# Tuning an antibody against a Rothia stress protein

The surface this antibody covers centers on a helix rich in charged side chains and the loop that follows it, with more contacts near the N-terminus. It belongs to an Asp23/Gls24 family envelope stress response protein from Rothia.

Target: MGSTSVMPRPRSIMDAIIAETRHGTQVEMPDTDLGPYSMSEFSLRALIRRIVDSVPGARSLRSSFEHAPSSEEHRGLGVPEGVSCRISAYAPVKSLPQLAQQVRDAVREACYENLGISPTVNVHIEDIHHDD

Starting antibody Fv: VH: EVQLQESGPSLVKPSQTLSLTCSVTGDSVTNRIWSWIRKFPGNKLEYMGYINIFGSTGYHPSLKSRISITRDTSKNQYYLQLNSVTTEDTATYYCARGSGHYWGQGTSVTVSS VL: DIVLTQSPATLSVTPGDSVSLSCRASQSIDDYLHWYQQKSHESPRLLIKYASTLLSGIPSRFSGSGSGTDFTLSINSVETEDFGMYFCQQGLKLPSTFGGGTKLEIK

Structure prediction before any mutation:
């Protein structure tokens, strides 16, 4: 078994989210067995950034969200329906369309597996950098 | 690399509680949704339930009254508890990261008197 | 609940044949459909994610297609190591669900 890094992938995504969380616009999440919950849009951006940066050859520049209408009880933004990821590509990259698909799939998987949401994910490659 | 290993008894008597452990290396039990899935003797798979990064759970509707999924972050393990088992609970039990991108080797459990 | 129906239940073929396995969802799941292979005495192995994306290390004779409710796994020129069970899984809603499986066996 090899180690994954000097600092292994964060020991807890919750630790990373809590460290980034402050007061901010709240985003409605789908119900769990414990009922409805929300999280800050800042925390959502932090999660998306981590996931994009984990894809070899990609670095997150920014992300933005499209929201469903919020429910009557929720003050803030509704459940995310869309995520737009703007990224840098770092050469050598064999295929920019494949890189974009890898990022899209990683973000879709993270949203489902971590948050239980299935937004449309769009990836925009804004620039290309060489290793140096 | 992520590795998952199930452990627990291979034989449980009817009406008892089945308790299984999943030991995780290469990732944290608080970083992902972690699942329990079982395969019955007829080669049917059943997604039993999950525990999410917040510690909240979701269960298959037919199991809600007798299933519990918990975790211990200090040991990097998560657990299945299935109460009041019957012979129909005889299956191979798998732990899995997420909904099934990585699977443990599976552990065979027989419910028999 | 999202029900996945796989057909046929059993498919008997000779190595070299090309085959298609069906998975049908009770409601639209867009492309949130994953395919697994399980051989005897092994854990399930993810072959295809999001209906059509082949995982690294999976032979190119495997392909997936479909969106919405109708999905197909195709194997072009079946090899002897391909025999076993094939499952579809929806990844749109939690808890997830699996199809009933298709057994691919040698004729």
């Amino acid at each position: 078994m090899g180690s994954t890094s000097v600092m292994p992938r964060p020991r807890s995504i919750m630790d990373a989210i809590i460290a980034e969380t402050r007061h901010g616009t709240q985003v409605e999440m789908p119900d769990t067995d414990l009922g409805p919950y929300s999280m800050s849009e800042f925390s959502l951006r932090a999660l998306i950034r981590r996931i994009v940066d984990s894809v070899p050859g990609a670095r997150s520049l920014r992300s933005s969200f499209e929201h469903a209408p919020s429910s009557e009880e929720h003050r803030g933004l509704g459940v995310p329906e869309g995520v737009s990821c703007r990224i840098s590509a770092y050469a050598p990259v064999k295929s920019l369309p494949q890189l974009a698909q890898q990022v899209r799939d990683a973000v879709r998987e993270a949203c489902y597996e971590n948050l239980g949401i299935s937004p449309t994910v769009n990836v925009h490659i804004e620039d290309i950098h060489h290793d140096d | 690399e992520v590795q998952l290993q199930e452990s627990g008894p291979s034989l449980v008597k009817p009406s008892q509680t089945l308790s299984l452990t999943c030991s995780v290396t290469g990732d944290s039990v608080t970083n992902r949704i972690w699942s329990w899935i079982r395969k019955f003797p007829g080669n049917k798979l059943e997604y039993m339930g999950y525990i999410n990064i917040f510690g909240s759970t979701g269960y298959h509707p037919s199991l809600k009254s007798r299933i519990s999924i918990t975790r211990d972050t200090s040991k990097n393990q998560y657990y299945l508890q299935l109460n009041s088992v019957t012979t129909e609970d005889t299956a191979t039990y798998y732990c899995a990261r997420g909904s099934g991108h990585y699977w443990g080797q599976g552990t065979s459990v027989t419910v028999s008197s | 609940d999202i029900v996945l129906t796989q057909s046929p239940a059993t498919l008997s073929v000779t190595p070299g044949d090309s085959v298609s396995l069906s998975c049908r969802a009770s409601q639209s799941i867009d492309d949130y459909l994953h395919w697994y292979q399980q051989k005897s005495h092994e854990s399930p192995r993810l072959l295809i994610k999001y209906a059509s994306t082949l995982l690294s290390g999976i032979p190119s004779r495997f392909s997936g297609s479909g969106s919405g409710t109708d999905f197909t796994l195709s194997i072009n020129s079946v090899e002897t190591e391909d025999f076993g069970m094939y499952f579809c899984q929806q990844g749109l809603k939690l808890p997830s669900t699996f199809g009933g499986g298709t057994k691919l066996e040698i004729k």

Every structure and outcome here is a computer prediction, and nothing has been measured. Antibody residues are marked HC (heavy chain) or LC (light chain) and numbered sequentially along each chain, while unmarked residues are the target's. Each mutant is compared with the parent, the best design so far.

## 1. HC N31->S + HC S99->G + LC L92->Y + LC L94->N

HC N31 hydrogen-bonds to the P10 backbone and rests on I13. The backbones of HC S99 and LC L92 bond to E113 and S118, respectively, and LC L94 lies against Y112 and G116. Could this mutant hold the target more tightly?

No, the predicted hold is looser. No reliable pose emerges, though asparagine may be a poor substitute for leucine against the Y112 ring.

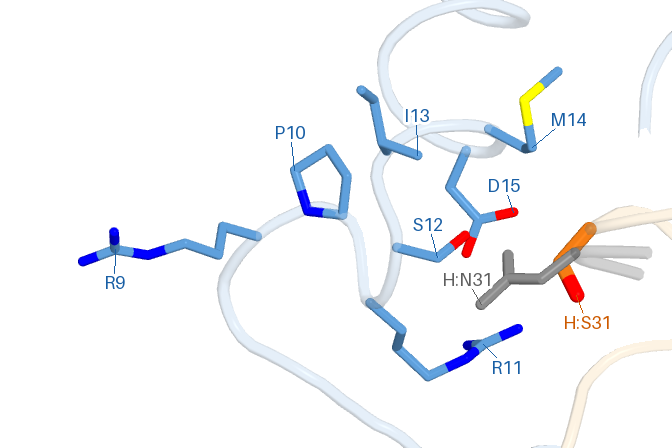
HC N31->S near P10 and I13, with the old side chain gray, the new one orange and target residues blue. These views use one predicted model apiece and draw its polar contacts as dashes; the text follows the consensus of the predictions, so the two can differ.

## 2. LC L92->E + LC S96->V

In CDR-L3, LC L92 bonds to S118 through its backbone and LC S96 grazes Y112. Does binding get worse or better?

Much worse, most likely, and the placement is uncertain. An added negative charge may be unwelcome near a helix carrying E109 and E113.

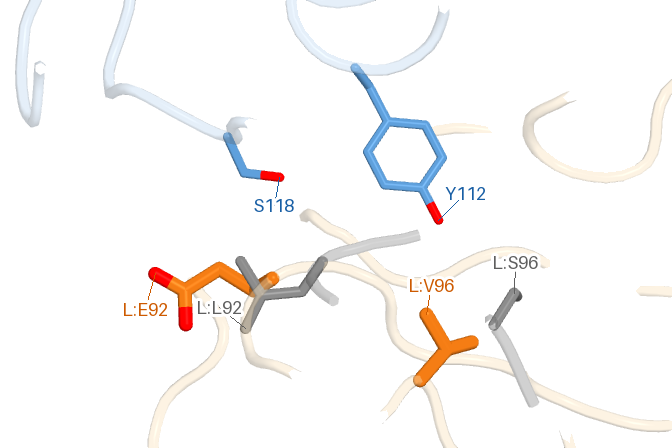
LC L92->E + LC S96->V beside Y112 and S118.

## 3. HC R32->F + LC D31->N

HC R32 brushes I13, E113 and N114, while LC D31 forms a salt bridge with R108. Would this be a step backward?

Yes, predicted binding worsens sharply. There is no dependable pose to inspect, but both mutations remove a charge that complements a nearby target residue.

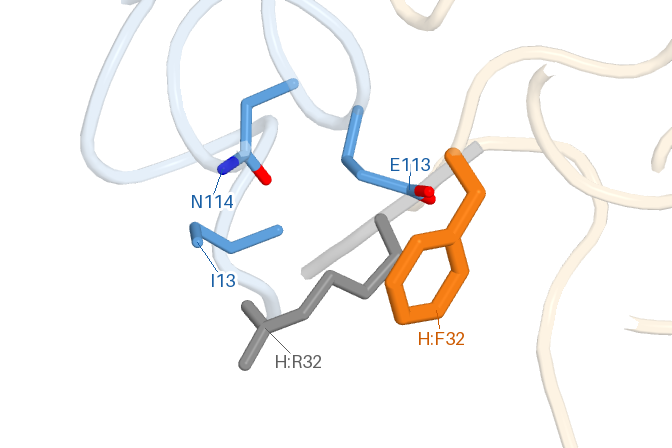
HC R32->F with I13, E113 and N114.

## 4. HC G58->Y + LC T53->R + LC G91->E + LC L94->F

HC G58 skims D33, and LC T53 hydrogen-bonds to Q101. LC G91 sits lightly against Y112 and S118, and LC L94 against Y112 and G116. What's the binding verdict?

Unfavorable: weaker predicted binding, without a settled pose. Every replacement is larger, so crowding is plausible.

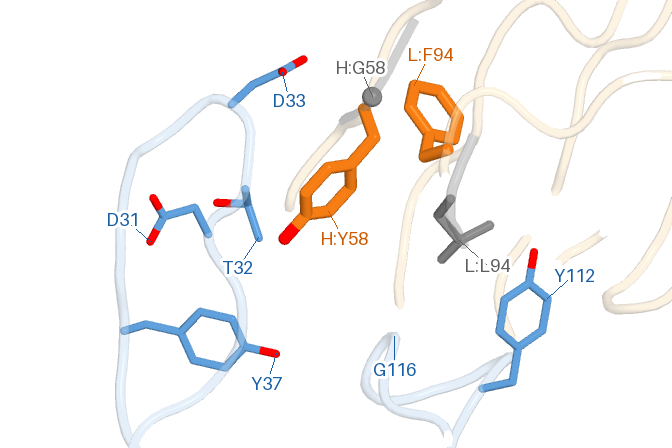
HC G58->Y + LC L94->F on the parent's pose, with D33, Y112 and G116.

## 5. HC H101->F + LC L92->K

HC H101, in CDR-H3, both leans on E109 and hydrogen-bonds to it. LC L92 has its backbone bond to S118. Does this pair hurt binding?

No, it is predicted to help, and this mutant becomes the parent. HC F101 gives up the hydrogen bond but stays against E109. LC K92 keeps its backbone bond and adds one to the S118 backbone, a job that suits lysine's long reach.

Elsewhere, HC R32 gains a salt bridge to E113, and HC N31 picks up S12 and M14. Either mutation could be responsible for the improvement.

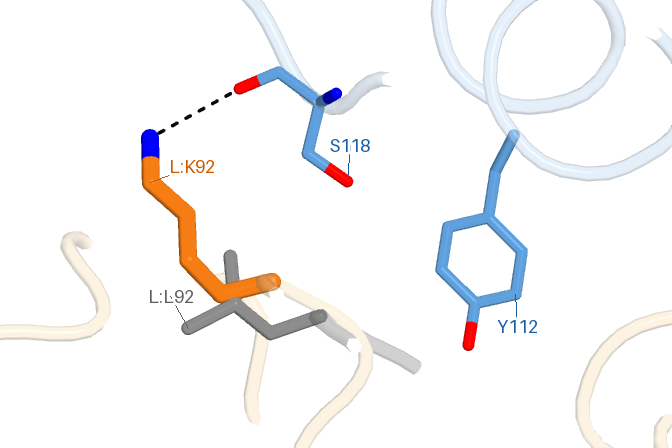
LC L92->K beside Y112 and S118.

## 6. HC N31->S + HC I33->L + HC G58->Y + HC S99->G

HC N31 now bonds to S12 and touches M14. HC I33 pairs backbones with E113 and rests on E113 and N114. HC G58 skims D33, and HC S99 lies against Y112. Upgrade or downgrade?

A predicted upgrade, so these mutations join the parent. The pose shifts. HC L33 keeps the backbone pairing and lies against N114 and L115, while HC G99 bonds to E113 through its backbone. HC N52 meets L115, and HC Y50 bonds to the L115 backbone and covers G116.

HC S31 only grazes N114, HC Y58 has no lasting contact, and the HC R32 salt bridge disappears. A closer fit around the helix end may outweigh that loss. Apart from HC I33->L, these mutations all appeared in losing mutants earlier, so context matters.

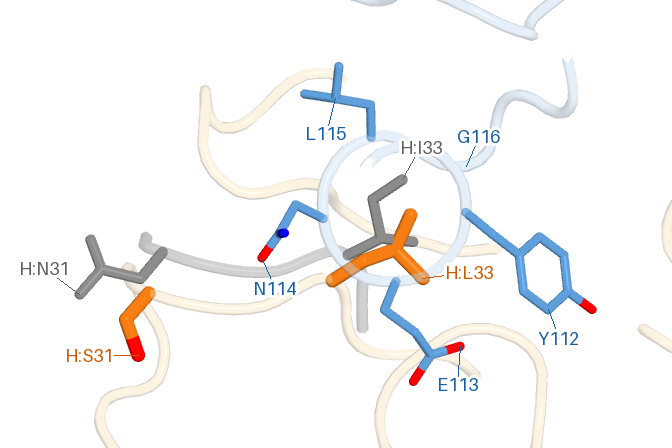
HC I33->L + HC N31->S on the new pose, with Y112 through G116.

## 7. HC L33->F + HC F54->Y + HC G55->Q + HC S56->R

HC L33 grips the helix end at E113, N114 and L115. In CDR-H2, HC F54 nestles against T21, S43 and L115, HC G55 has no regular partner, and HC S56 bonds to the R22 backbone. Could these larger side chains tighten the hold?

No, the modelled hold is far looser. HC F33 keeps the backbone pairing but moves onto Y112, E113 and G116. In the shifted pose, HC Y54 meets I18 and Y37, HC R56 reaches T32, L34, G35 and Y37, and HC Q55 finds no partner. HC Y50 and HC N52 both let go of L115, which the new contacts apparently cannot make up for.

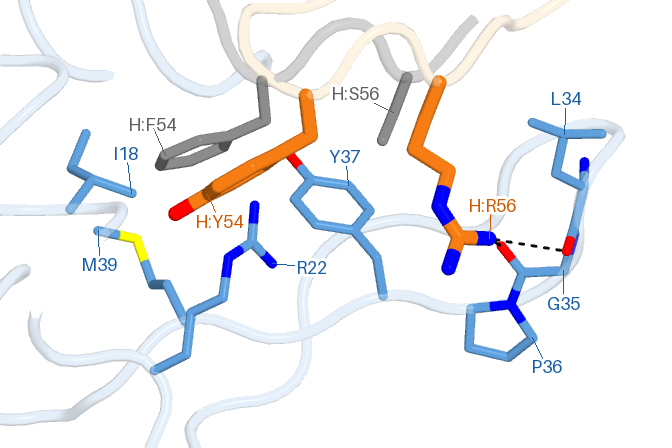
HC S56->R + HC F54->Y on the new pose, with I18, R22, L34 and Y37.

## 8. HC L33->R + HC Y59->R + LC G91->K + LC S96->K

HC L33 sits on N114 and L115, and HC Y59 makes no consistent contact. LC G91 bonds to S118 through its backbone, and LC S96 grazes Y112. Is binding worse or better with these positive charges?

Far worse, most likely, with no trustworthy pose. Long, charged side chains may be hard to bury here, despite the glutamates nearby.

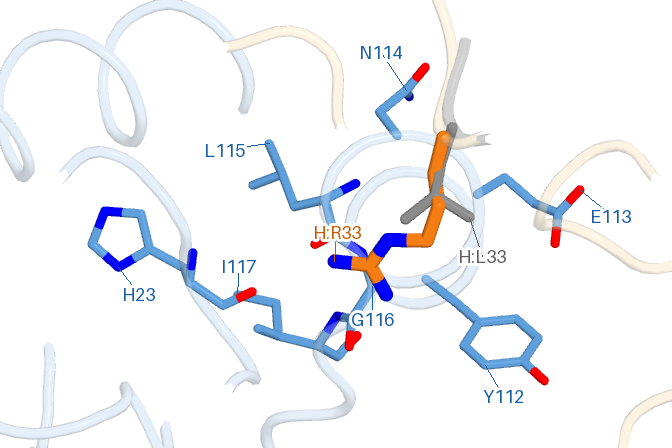
HC L33->R on the parent's pose, with Y112 through I117.

## 9. HC L33->M + LC D30->S + LC L55->V + LC L94->Q

HC L33 is the central contact here, at the helix end. LC D30 just reaches T120, LC L94 brushes G116, and LC L55 has no stable contact. Would this set the binder back?

No, the prediction is more like standing still, and the parent stays. HC M33 covers N114, L115 and G116 but loses the E113 backbone pairing. LC Q94 touches P30 and bonds to the G116 backbone, while LC S30 and LC V55 stay clear. Gains and losses may cancel.

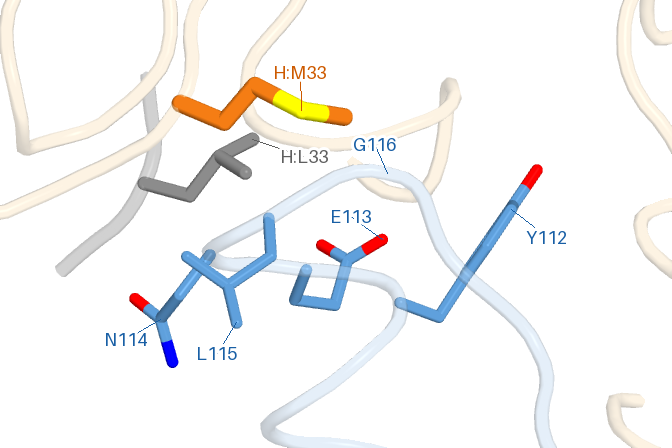
HC L33->M with Y112 through G116.

## 10. HC L33->F + HC R97->L + HC F101->Y + LC K92->I

HC L33 contacts N114 and L115, HC R97 grazes E113, and HC F101 spans E109, Y112 and E113. LC K92 hydrogen-bonds to T120 and the S118 backbone. What's the verdict on binding?

Unfavorable: much weaker predicted binding, with the pose unresolved. Isoleucine cannot make lysine's side-chain bonds, and removing positive charges may suit this acidic helix poorly.

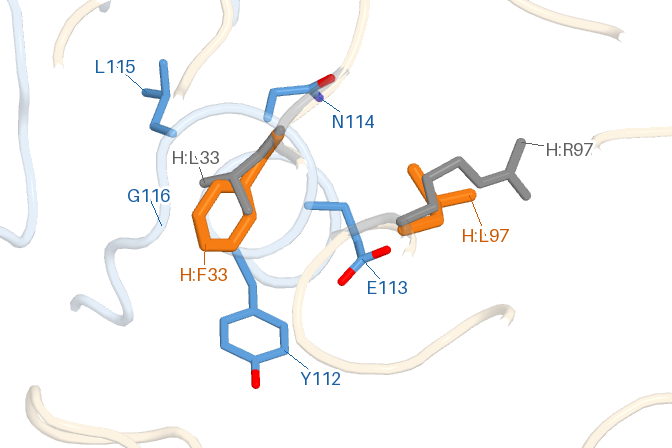
HC L33->F + HC R97->L on the parent's pose, with Y112 through G116.

## 11. HC Y50->G + HC G98->S + LC D31->G + LC G91->N

HC Y50 holds L115 and G116, and HC G98 skims E113. LC D31 pairs with R108, and LC G91 bonds to S118. Does this mutant hurt binding?

Yes, in the model it does. HC S98 bonds to E113, and LC N91 keeps the S118 bond while touching Y112. But HC G50 loses contact, LC G31 cannot form the salt bridge, and the shifted pose pulls HC L33 off the helix end. Those anchors probably matter more than the additions.

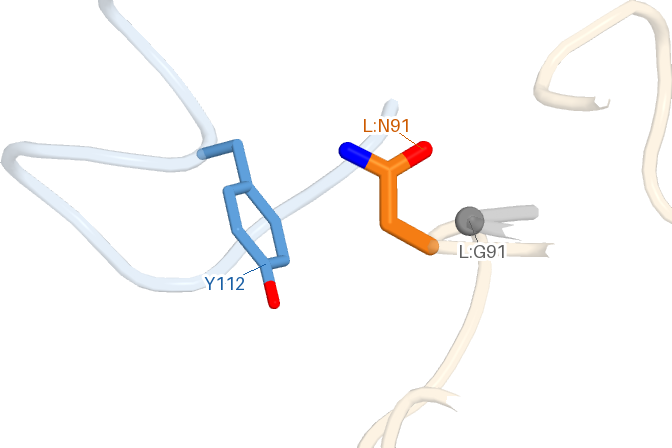
LC G91->N beside Y112.

## 12. HC S31->R + HC L33->M

In CDR-H1, HC S31 brushes N114, while HC L33 engages E113, N114 and L115. Is this an upgrade or a downgrade?

A predicted downgrade. HC R31 only skims M14, D15 and N114. HC M33 keeps the backbone pairing but trades N114 and L115 for G116, and HC Y50 loses its L115 bond. Methionine reached L115 in mutant 9, which held level, so losing that contact may be the cost here.

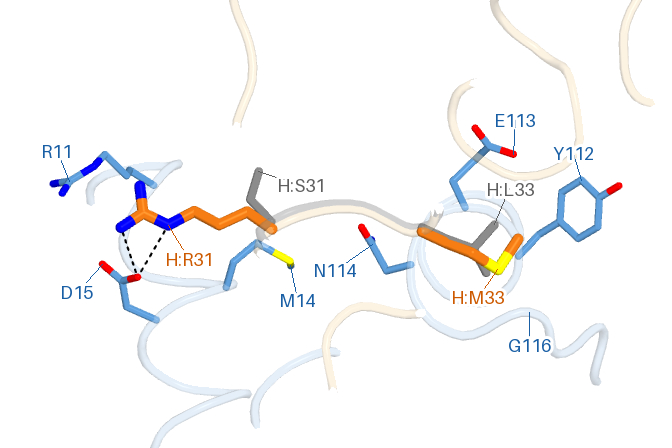
HC L33->M + HC S31->R on the new pose, with M14, D15, N114 and G116.

## 13. HC L33->P + LC K92->Q

HC L33 pairs backbones with E113, and LC K92 bonds to S118 and T120. Could this pair give a tighter hold?

No, a looser one is predicted, in a different pose. HC P33 merely rests on E113, and proline has no backbone NH to donate. LC Q92 keeps only a backbone bond to S118. Both losses plausibly contribute.

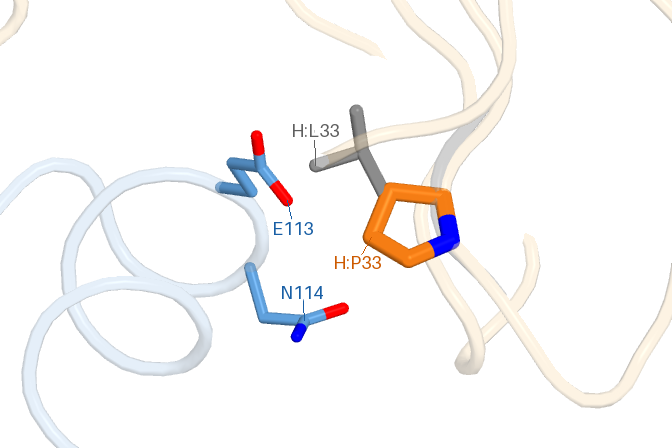
HC L33->P on the new pose, with E113 and N114.

## 14. HC N52->V + HC G55->Y + LC Y32->Q + LC S96->M

HC N52 touches L115, and HC G55 has no regular partner. LC Y32 lies on S118 and bonds to the P119 backbone, while LC S96 grazes Y112. Does binding get worse or better?

Worse, most likely. LC Q32 bonds to S118, LC M96 meets Y112, and HC Y55 stays unengaged. As the pose shifts, HC V52 moves to Y37, and HC L33 and HC Y50 release L115, again a likely cost.

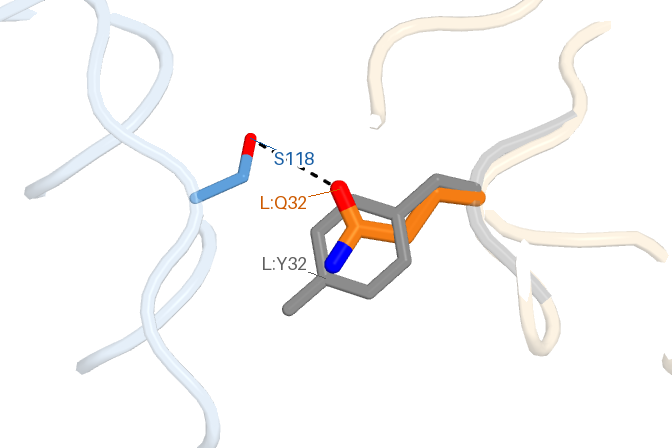
LC Y32->Q on the new pose, beside S118.

## 15. HC I51->P + HC I53->D + HC S56->I + HC R97->N

HC I51 makes no lasting contact, but HC I53 pairs backbones with N114 and rests on N114 and L115. HC S56 bonds to R22, and HC R97 grazes E113. Would this be a step backward?

Yes, predicted binding falls steeply, and no convincing pose remains. Proline may distort CDR-H2, and aspartate puts a charge against hydrophobic L115.

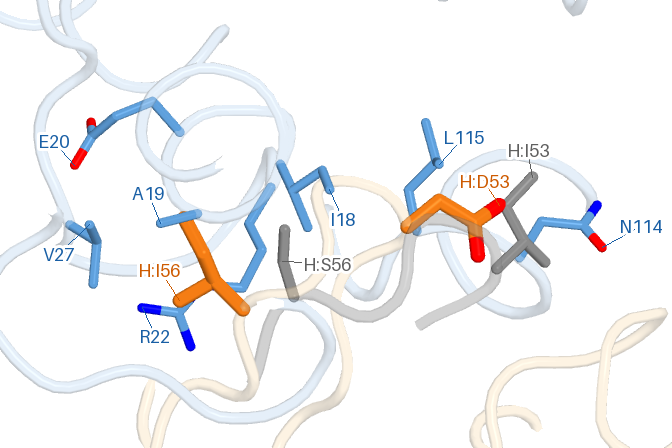
HC S56->I + HC I53->D on the parent's pose, with R22, N114 and L115.

## What this target wants

The best design is mutant 6, carrying HC N31->S + HC I33->L + HC G58->Y + HC S99->G + HC H101->F + LC L92->K. Its predicted binding is far better than the starting antibody's, with moderate confidence in the interface.

Final antibody Fv: VH: EVQLQESGPSLVKPSQTLSLTCSVTGDSVTSRLWSWIRKFPGNKLEYMGYINIFGSTYYHPSLKSRISITRDTSKNQYYLQLNSVTTEDTATYYCARGGGFYWGQGTSVTVSS VL: DIVLTQSPATLSVTPGDSVSLSCRASQSIDDYLHWYQQKSHESPRLLIKYASTLLSGIPSRFSGSGSGTDFTLSINSVETEDFGMYFCQQGKKLPSTFGGGTKLEIK

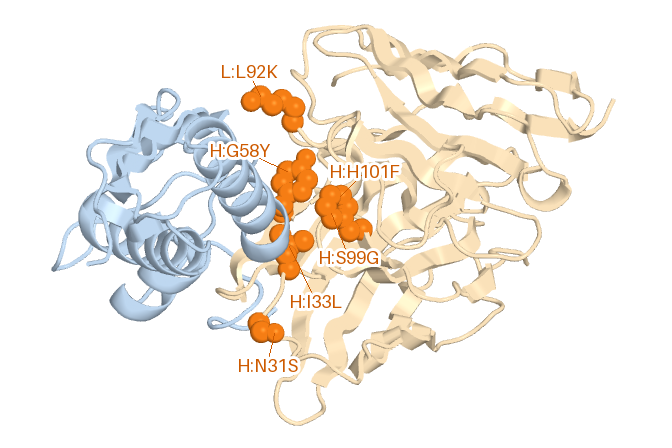
The final complex, with the target pale blue, the antibody pale orange and side chains that differ from the start as orange spheres.

Because mutations always came in groups, individual preferences are inferences. Above all, the predictions favor a snug, uncharged fit around N114, L115 and G116. Hydrophobic HC L33, HC I53 and HC F54 supply it, helped by HC Y50 and HC N52. Backbone bonds from HC L33 and HC G99 to E113, and from HC I53 to N114, secure that fit.

Along the helix, they favor aromatic HC F101 against E109 and Y112, with opposite charges meeting as LC D31 pairs with R108 and LC K49 with E109. The following loop suits hydrogen-bonding partners: LC G91 and LC K92 at S118 and T120, and LC Y32 at P119.

They disfavor mutants that put phenylalanine, arginine or proline at HC position 33, remove the charge from LC D31 or HC R97, or trade the grip on L115 for contacts farther out.